Scientist: The target is a DUF4286 domain-containing protein: MIIYNVTINIDDSVHDKWVNWMKTKHIDDVLATGLFHKAKMIKVLVEEEMGGTTYSIQYFTDSKQKLEDYYTYHAPRLREEGARMFGDKMLAFRTELEVLDEFFTRKN

The starting nanobody, numbered sequentially along its chain, is: QLQLVESGGGLVQAGGSLRLSCTASGSTYEMGWFRQGPGKEREFVAVIESSGSVTYYVDSVKGRFTISRDNAKNTLYLQMNSLKSEDTAVYYCAAASYLNPLKIYWGKGTRVTVSS

Predicted structure:
Amino acid sequence: MIIYNVTINIDDSVHDKWVNWMKTKHIDDVLATGLFHKAKMIKVLVEEEMGGTTYSIQYFTDSKQKLEDYYTYHAPRLREEGARMFGDKMLAFRTELEVLDEFFTRKN
Amino acid sequence: QLQLVESGGGLVQAGGSLRLSCTASGSTYEMGWFRQGPGKEREFVAVIESSGSVTYYVDSVKGRFTISRDNAKNTLYLQMNSLKSEDTAVYYCAAASYLNPLKIYWGKGTRVTVSS
């Protein structure tokens, strides 16, 4: 299980517009590529020294090849759309993570 | 903790050039520059992915600024050419790190002043 994690700091001036766009359109567009089967939108609970609000958007896929296909065939278009709408108000950093295992509270 | 230290700022005449550097205390993956001009909100400038082969720029600097990195030195660069008065700002380095993938690491900034 591979996670494509996008850490985004969004400026206050466009925050509500960006959140609505993420929830109602962009995440669905990424999932519509068929390369990810799940997404999580996570607020990072920190006070940013430089302002704005930091989120993590995590997209889940079962192979590194699907992630490479996303970079090659879809990411340029989808990233450009966000840049066009939010431009210099959005800072995004990307990380690749692997889920090694999941652990749960034992049932009694 | 990952530390980022910028250098290379200064006073330059319009049309001139400067090269900013940002040295990280450890390994990073995506790194970028942003800036905050006098009385303005911060703005994104450029980002470079960990291999150095993929870059993104805000439209106002395309063709004038070049972001690059030297992973052997843990150093990010911003070559700024054809500088304009609107490029006057404090320039900040930012990075993602495997130490905490959800955290943005910010530098202290370096001041660039472009005079007419």

Colleague: The structures are all modeled, so every effect on binding is a prediction rather than a measurement.

Scientist: The first step is A94->V, at a binder alanine resting against target F93. Is that bad news for binding?

Colleague: No, the prediction is good news, and this becomes the incumbent, the design to beat. Valine reaches target L91 as well as F93, and binder I104 also meets L91. Better hydrophobic filling seems to outweigh the loss of binder E30's salt bridge to target R94.

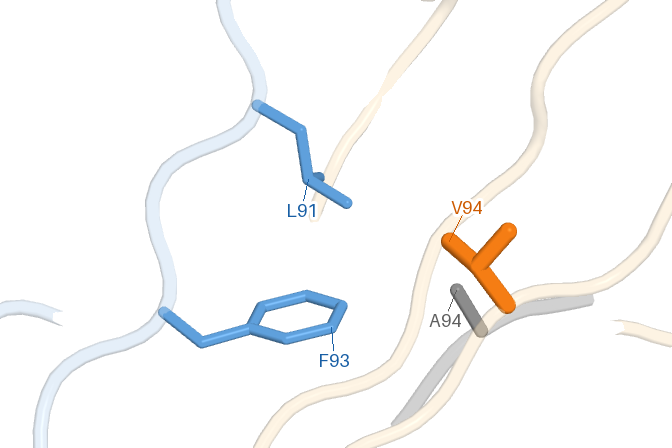
A94->V beside target L91 and F93, with the old side chain gray, the new one orange and target residues blue. In every panel, a dashed line is a polar contact in that particular model; a bond that most other predictions lack is treated as absent in the text.

Scientist: Binder Y29 lies against target R94 and T95, and V94 against target L91 and F93. Is Y29->S/V94->I a stronger binder than the incumbent, or a weaker one?

Colleague: Neither; predicted binding is about equal, so the incumbent stays. Serine only grazes the tyrosine's partners, isoleucine keeps the valine's, and binder Y98 picks up target T95. The swaps could be individually neutral or could offset each other.

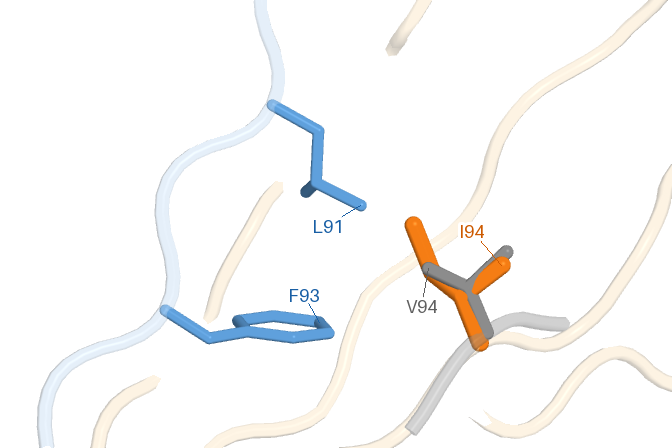
V94->I with target L91 and F93.

Scientist: What happens to binding with Y56->E/V94->F? Binder Y56 just brushes target R79, while V94 sits on target L91 and F93.

Colleague: It is predicted to go down. Glutamate finds no lasting partner. Phenylalanine keeps both contacts, but binder Y29 leaves target R94 and T95. The larger ring may shift the binder, though either swap could be responsible.

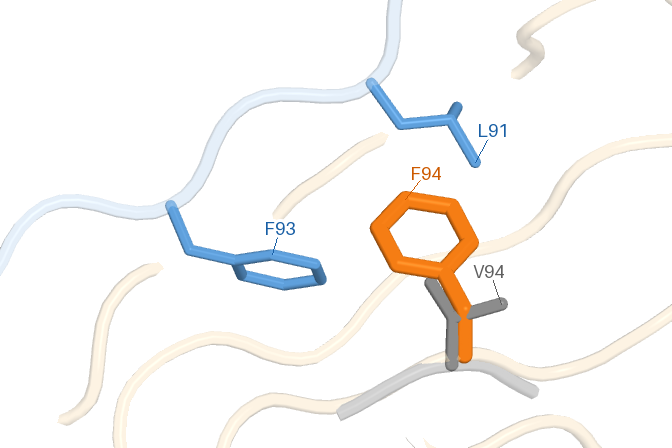
V94->F with target L91 and F93.

Scientist: Binder L102 contacts target S56. Is L102->F deleterious to binding?

Colleague: Yes, it is predicted to be. Phenylalanine still meets S56, so the contacts don't explain the drop.

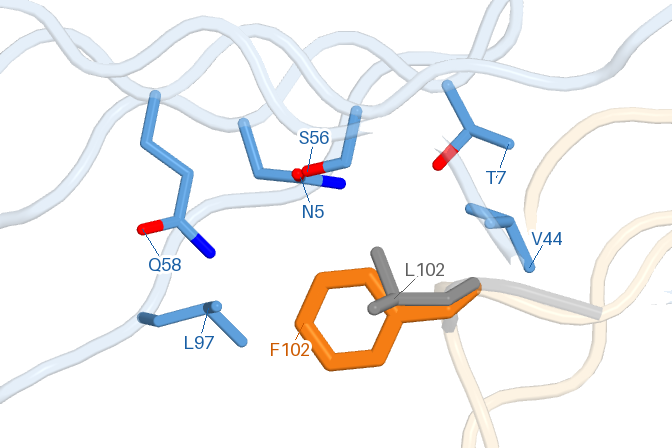
L102->F among target N5, T7, V44, S56, Q58 and L97.

Scientist: Binder P101 touches target T95, and its backbone hydrogen-bonds to target T7. Is P101->L bad news?

Colleague: Neither good nor bad in the predictions, so proline stays. Leucine trades those contacts for packing against target L97, which may be a roughly even exchange.

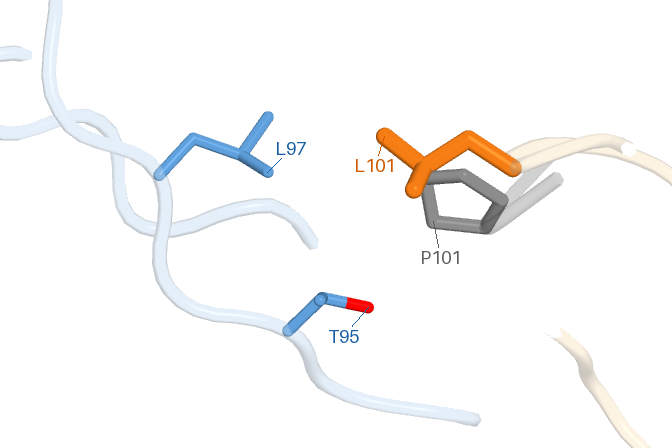
P101->L near target T95 and L97.

Scientist: Binder E49 has no stable target contact, and A96 rests on target F93. Which describes E49->D/A96->G, stronger or weaker?

Colleague: Stronger, as modeled, and both swaps enter the incumbent. D49 still has no steady partner, G96 only skims F93, and binder P101 loses target T95. Removing the methyl might let the binder settle around the F93 ring, but this step cannot separate the swaps.

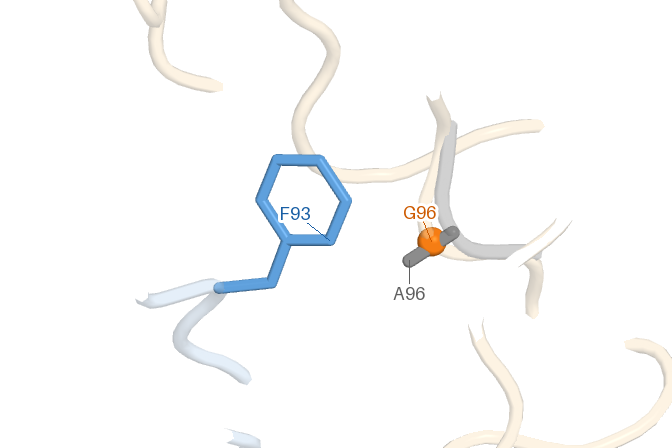
A96->G beside target F93.

Scientist: Binder K103 makes no lasting contact with the target. What happens to binding with K103->Y?

Colleague: It is expected to go up, and Y103 joins the incumbent. Tyrosine lies against target V44 and V46. Its ring probably covers these nonpolar side chains in a way that a flexible, charged lysine does not.

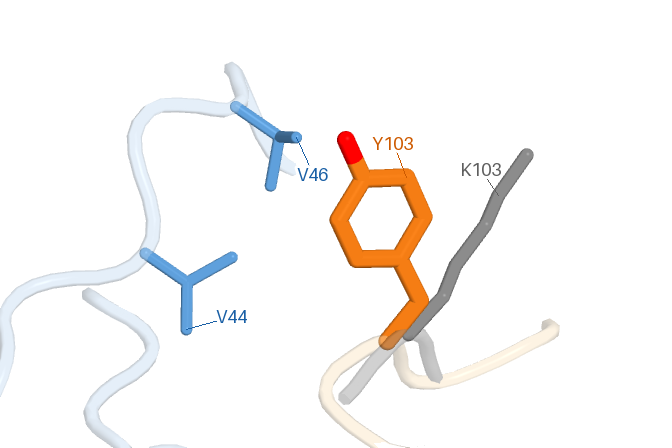
K103->Y with target V44 and V46.

Scientist: Binder I104 nestles among target T7, N9, L91 and F93. Is I104->R deleterious?

Colleague: Yes, severely so in the prediction. The variant has no reliable placement on the target, so its contacts are unknown. A long, charged side chain presumably fits poorly where a compact hydrophobic one covers the target's strands.

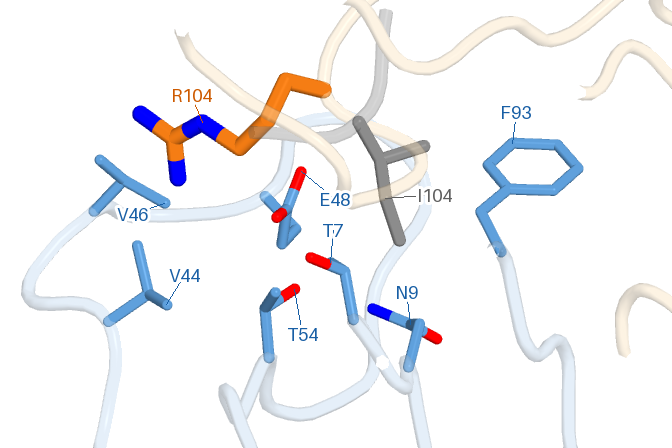
I104->R, laid onto the earlier design's pose, with target T7, N9, V44, V46, E48, T54 and F93.

Scientist: Binder Y56 now lacks a steady partner, and G96 hardly reaches target F93. Is Y56->S/G96->A bad news?

Colleague: Yes, very bad news for predicted binding. S56 has no steady partner either. Alanine presses on F93, while binder Y29 loses that ring and binder F44 loses target L91. The methyl may disturb nearby packing, although the paired swap leaves the blame uncertain.

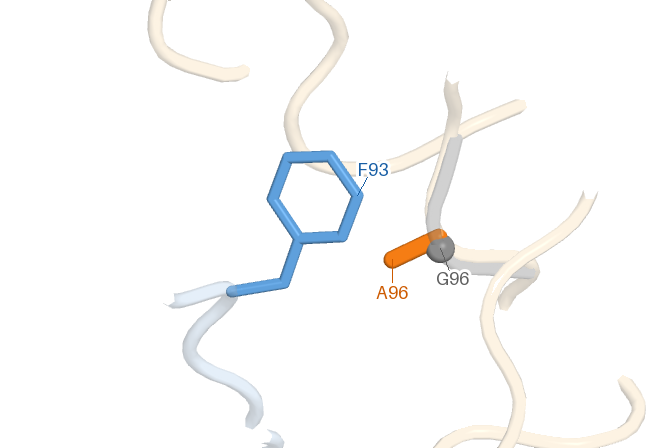
G96->A beside target F93.

Scientist: G96->D replaces the same binder glycine at the edge of target F93. Stronger or weaker than the incumbent?

Colleague: Much weaker, by prediction. Aspartate contacts F93, and binder Y29 again loses it. Holding a carboxylate against an aromatic ring probably costs hydration with little in return.

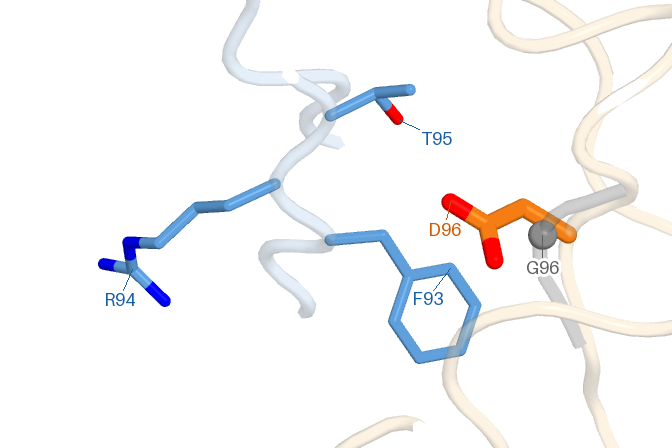
G96->D with target F93, R94 and T95.

Scientist: Binder Y29 itself spans target F93, R94 and T95. What happens to binding with Y29->R?

Colleague: It is predicted to fall sharply. Arginine hydrogen-bonds to target T95 and the R94 backbone but gives up F93, as does binder V47. The new bonds apparently cannot compensate, and a positive charge near target R94 may add to the cost.

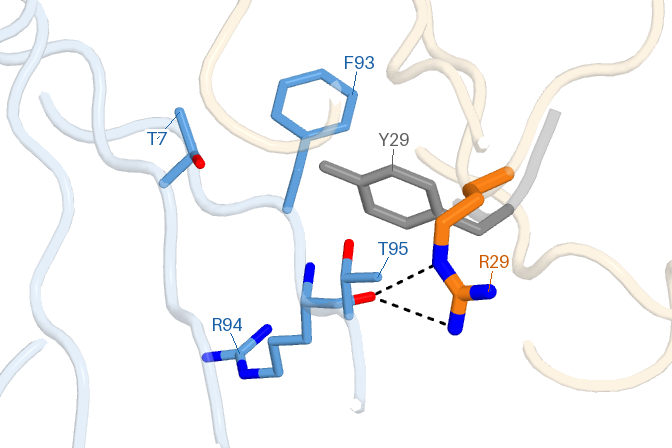
Y29->R with target T7, F93, R94 and T95.

Scientist: Binder P101 now rests on target L97 and keeps its backbone bond to target T7. Is P101->D deleterious?

Colleague: Yes, the computed loss is large. Aspartate touches target T95 and L97, with backbone bonds to target N5 and T7, but binder L102 loses target S56 and binder F34 loses target M50. Since leucine is tolerated here, charge is a likelier problem than losing the proline ring.

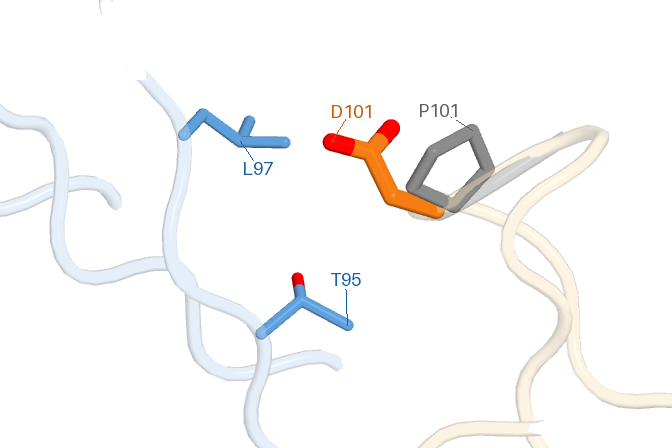
P101->D near target T95 and L97.

Scientist: Binder V94 covers target L91 and F93, while G96 only grazes F93. Is V94->A/G96->L bad news?

Colleague: Yes, binding is expected to be far weaker. Alanine loses L91. Leucine reaches target T7, F93 and T95, but binder Y29 comes off target F93 and R94. Bulk seems to move from a useful place to a disruptive one, though each swap's share is unclear.

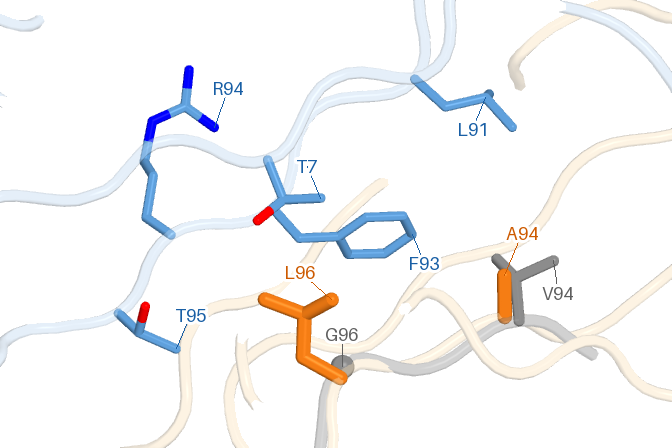
V94->A/G96->L with target T7, L91, F93, R94 and T95.

Scientist: Binder M31 and A95 each make only glancing contact with target F93. Is M31->W/A95->M stronger or weaker?

Colleague: Far weaker, as modeled. Neither larger residue does more than brush F93, while binder Y29 loses that ring and binder F34 loses target M50. The added bulk may distort the nanobody's own packing.

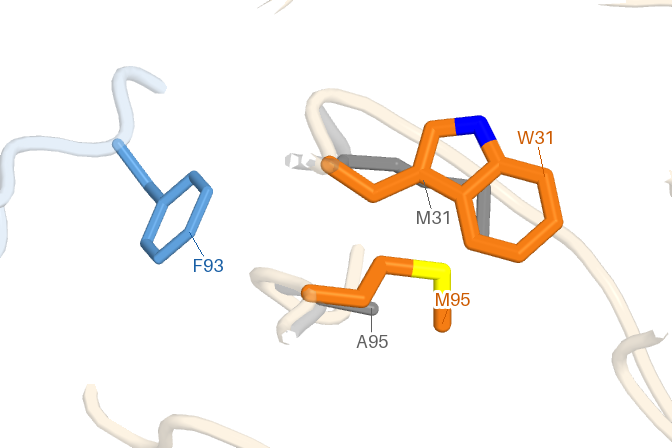
M31->W/A95->M with target F93.

Scientist: What happens to binding with G96->N, at the binder glycine that skims target F93?

Colleague: It is expected to go down. Asparagine lies against F93 and hydrogen-bonds to target T95, but binder Y29 loses F93. The bond may explain why the penalty is milder than with aspartate.

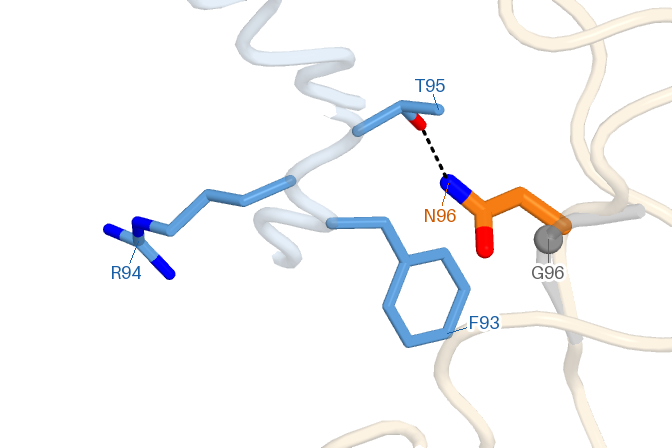
G96->N with target F93, R94 and T95.

Scientist: Binder P101 sits against target L97, its backbone bonded to target T7. Is P101->R deleterious?

Colleague: Yes, predicted binding drops steeply, and the variant's placement is too uncertain to show contacts. With both charges faring badly and leucine tolerated, this spot appears to prefer a nonpolar side chain.

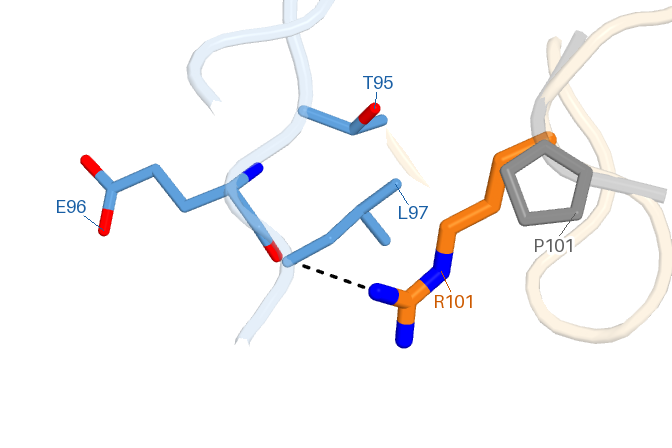
P101->R near target T95, E96 and L97.

Scientist: G96->A alone adds just a methyl where the binder glycine lightly meets target F93. Is it bad news?

Colleague: Yes, the predicted penalty is large even with binder Y56 intact. Alanine meets F93, binder P101 regains target T95, and binder Y29 loses F93. Every replacement for G96 shares that loss, suggesting that glycine leaves room for Y29 to reach the ring. Binder D49 remains here, so glycine probably accounts for the gain from E49->D/A96->G.

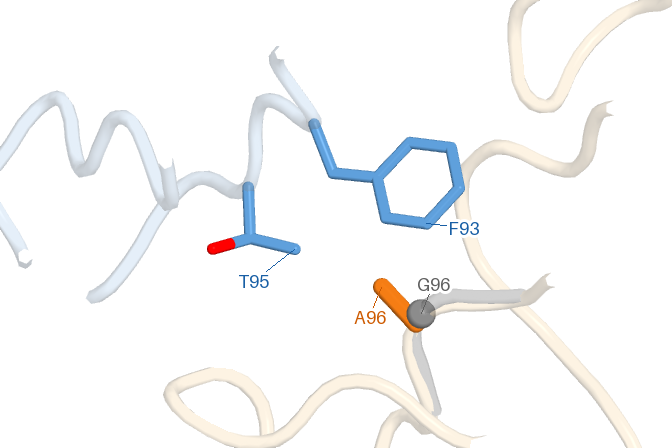
G96->A with target F93 and T95.

Scientist: Binder L102 now has a backbone bond to target T7 as well as its contact with target S56. Is L102->F stronger or weaker in this setting?

Colleague: Weaker again, as modeled. The ring keeps S56 and reaches target N5 and L97, but the bond to T7 is gone. Losing in both settings suggests that phenylalanine's shape fits less well, even when it touches more.

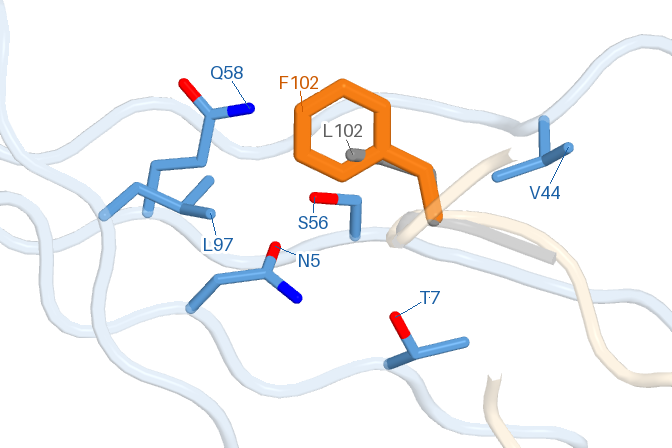
L102->F among target N5, T7, V44, S56, Q58 and L97.

Scientist: Binder V94 rests on target L91 and F93, and binder Y103 on target V44 and V46. What happens to binding with V94->A/Y103->K?

Colleague: It is predicted to go far down. Alanine lets go of L91, and lysine holds neither valine. This fits the earlier separate gains at these positions, both probably from covering nonpolar surface.

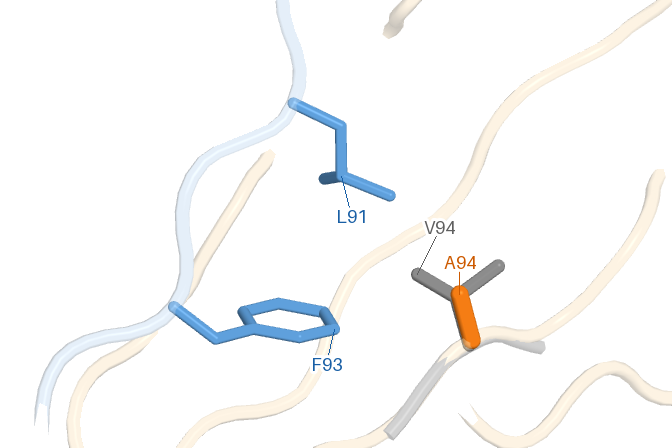
V94->A with target L91 and F93.

Scientist: Which design is best overall?

Colleague: The incumbent carrying E49->D/A94->V/A96->G/K103->Y. It is predicted to bind far better than the start, with moderate confidence in the modeled interface. Its sequence is: QLQLVESGGGLVQAGGSLRLSCTASGSTYEMGWFRQGPGKEREFVAVIDSSGSVTYYVDSVKGRFTISRDNAKNTLYLQMNSLKSEDTAVYYCVAGSYLNPLYIYWGKGTRVTVSS

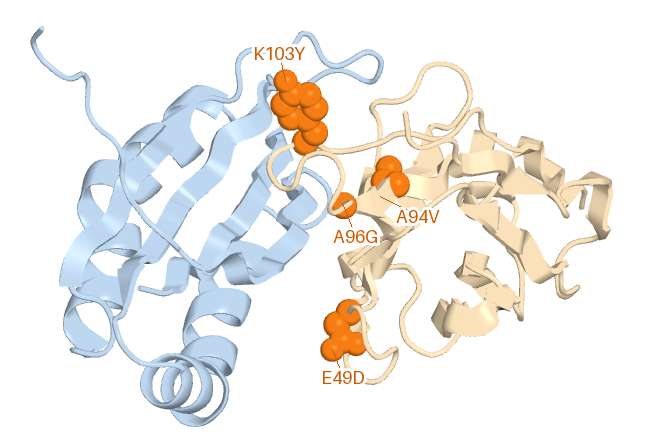
The final complex, with the target pale blue, the binder pale orange and the side chains that differ from the start as orange spheres.

Scientist: What does this target want from a binder?

Colleague: The predictions favor well-fitted nonpolar cover over its strands, especially target L91 and F93. On the binder, that means branched hydrophobic residues at 94 and 104, and glycine at 96, which seems to let Y29 reach target F93. They also favor tyrosine at 103 over target V44 and V46, a nonpolar residue at 101 near target L97, and leucine rather than phenylalanine at 102. Around these, binder E30, R42, F44 and W106 make modeled hydrogen bonds, though no step tests them.

The predictions disfavor charge at binder 101, arginine at 29 or 104, added bulk at 31 and 95 together, and every side chain tried at 96. An extra contact does not appear to help when it displaces the packing around target F93.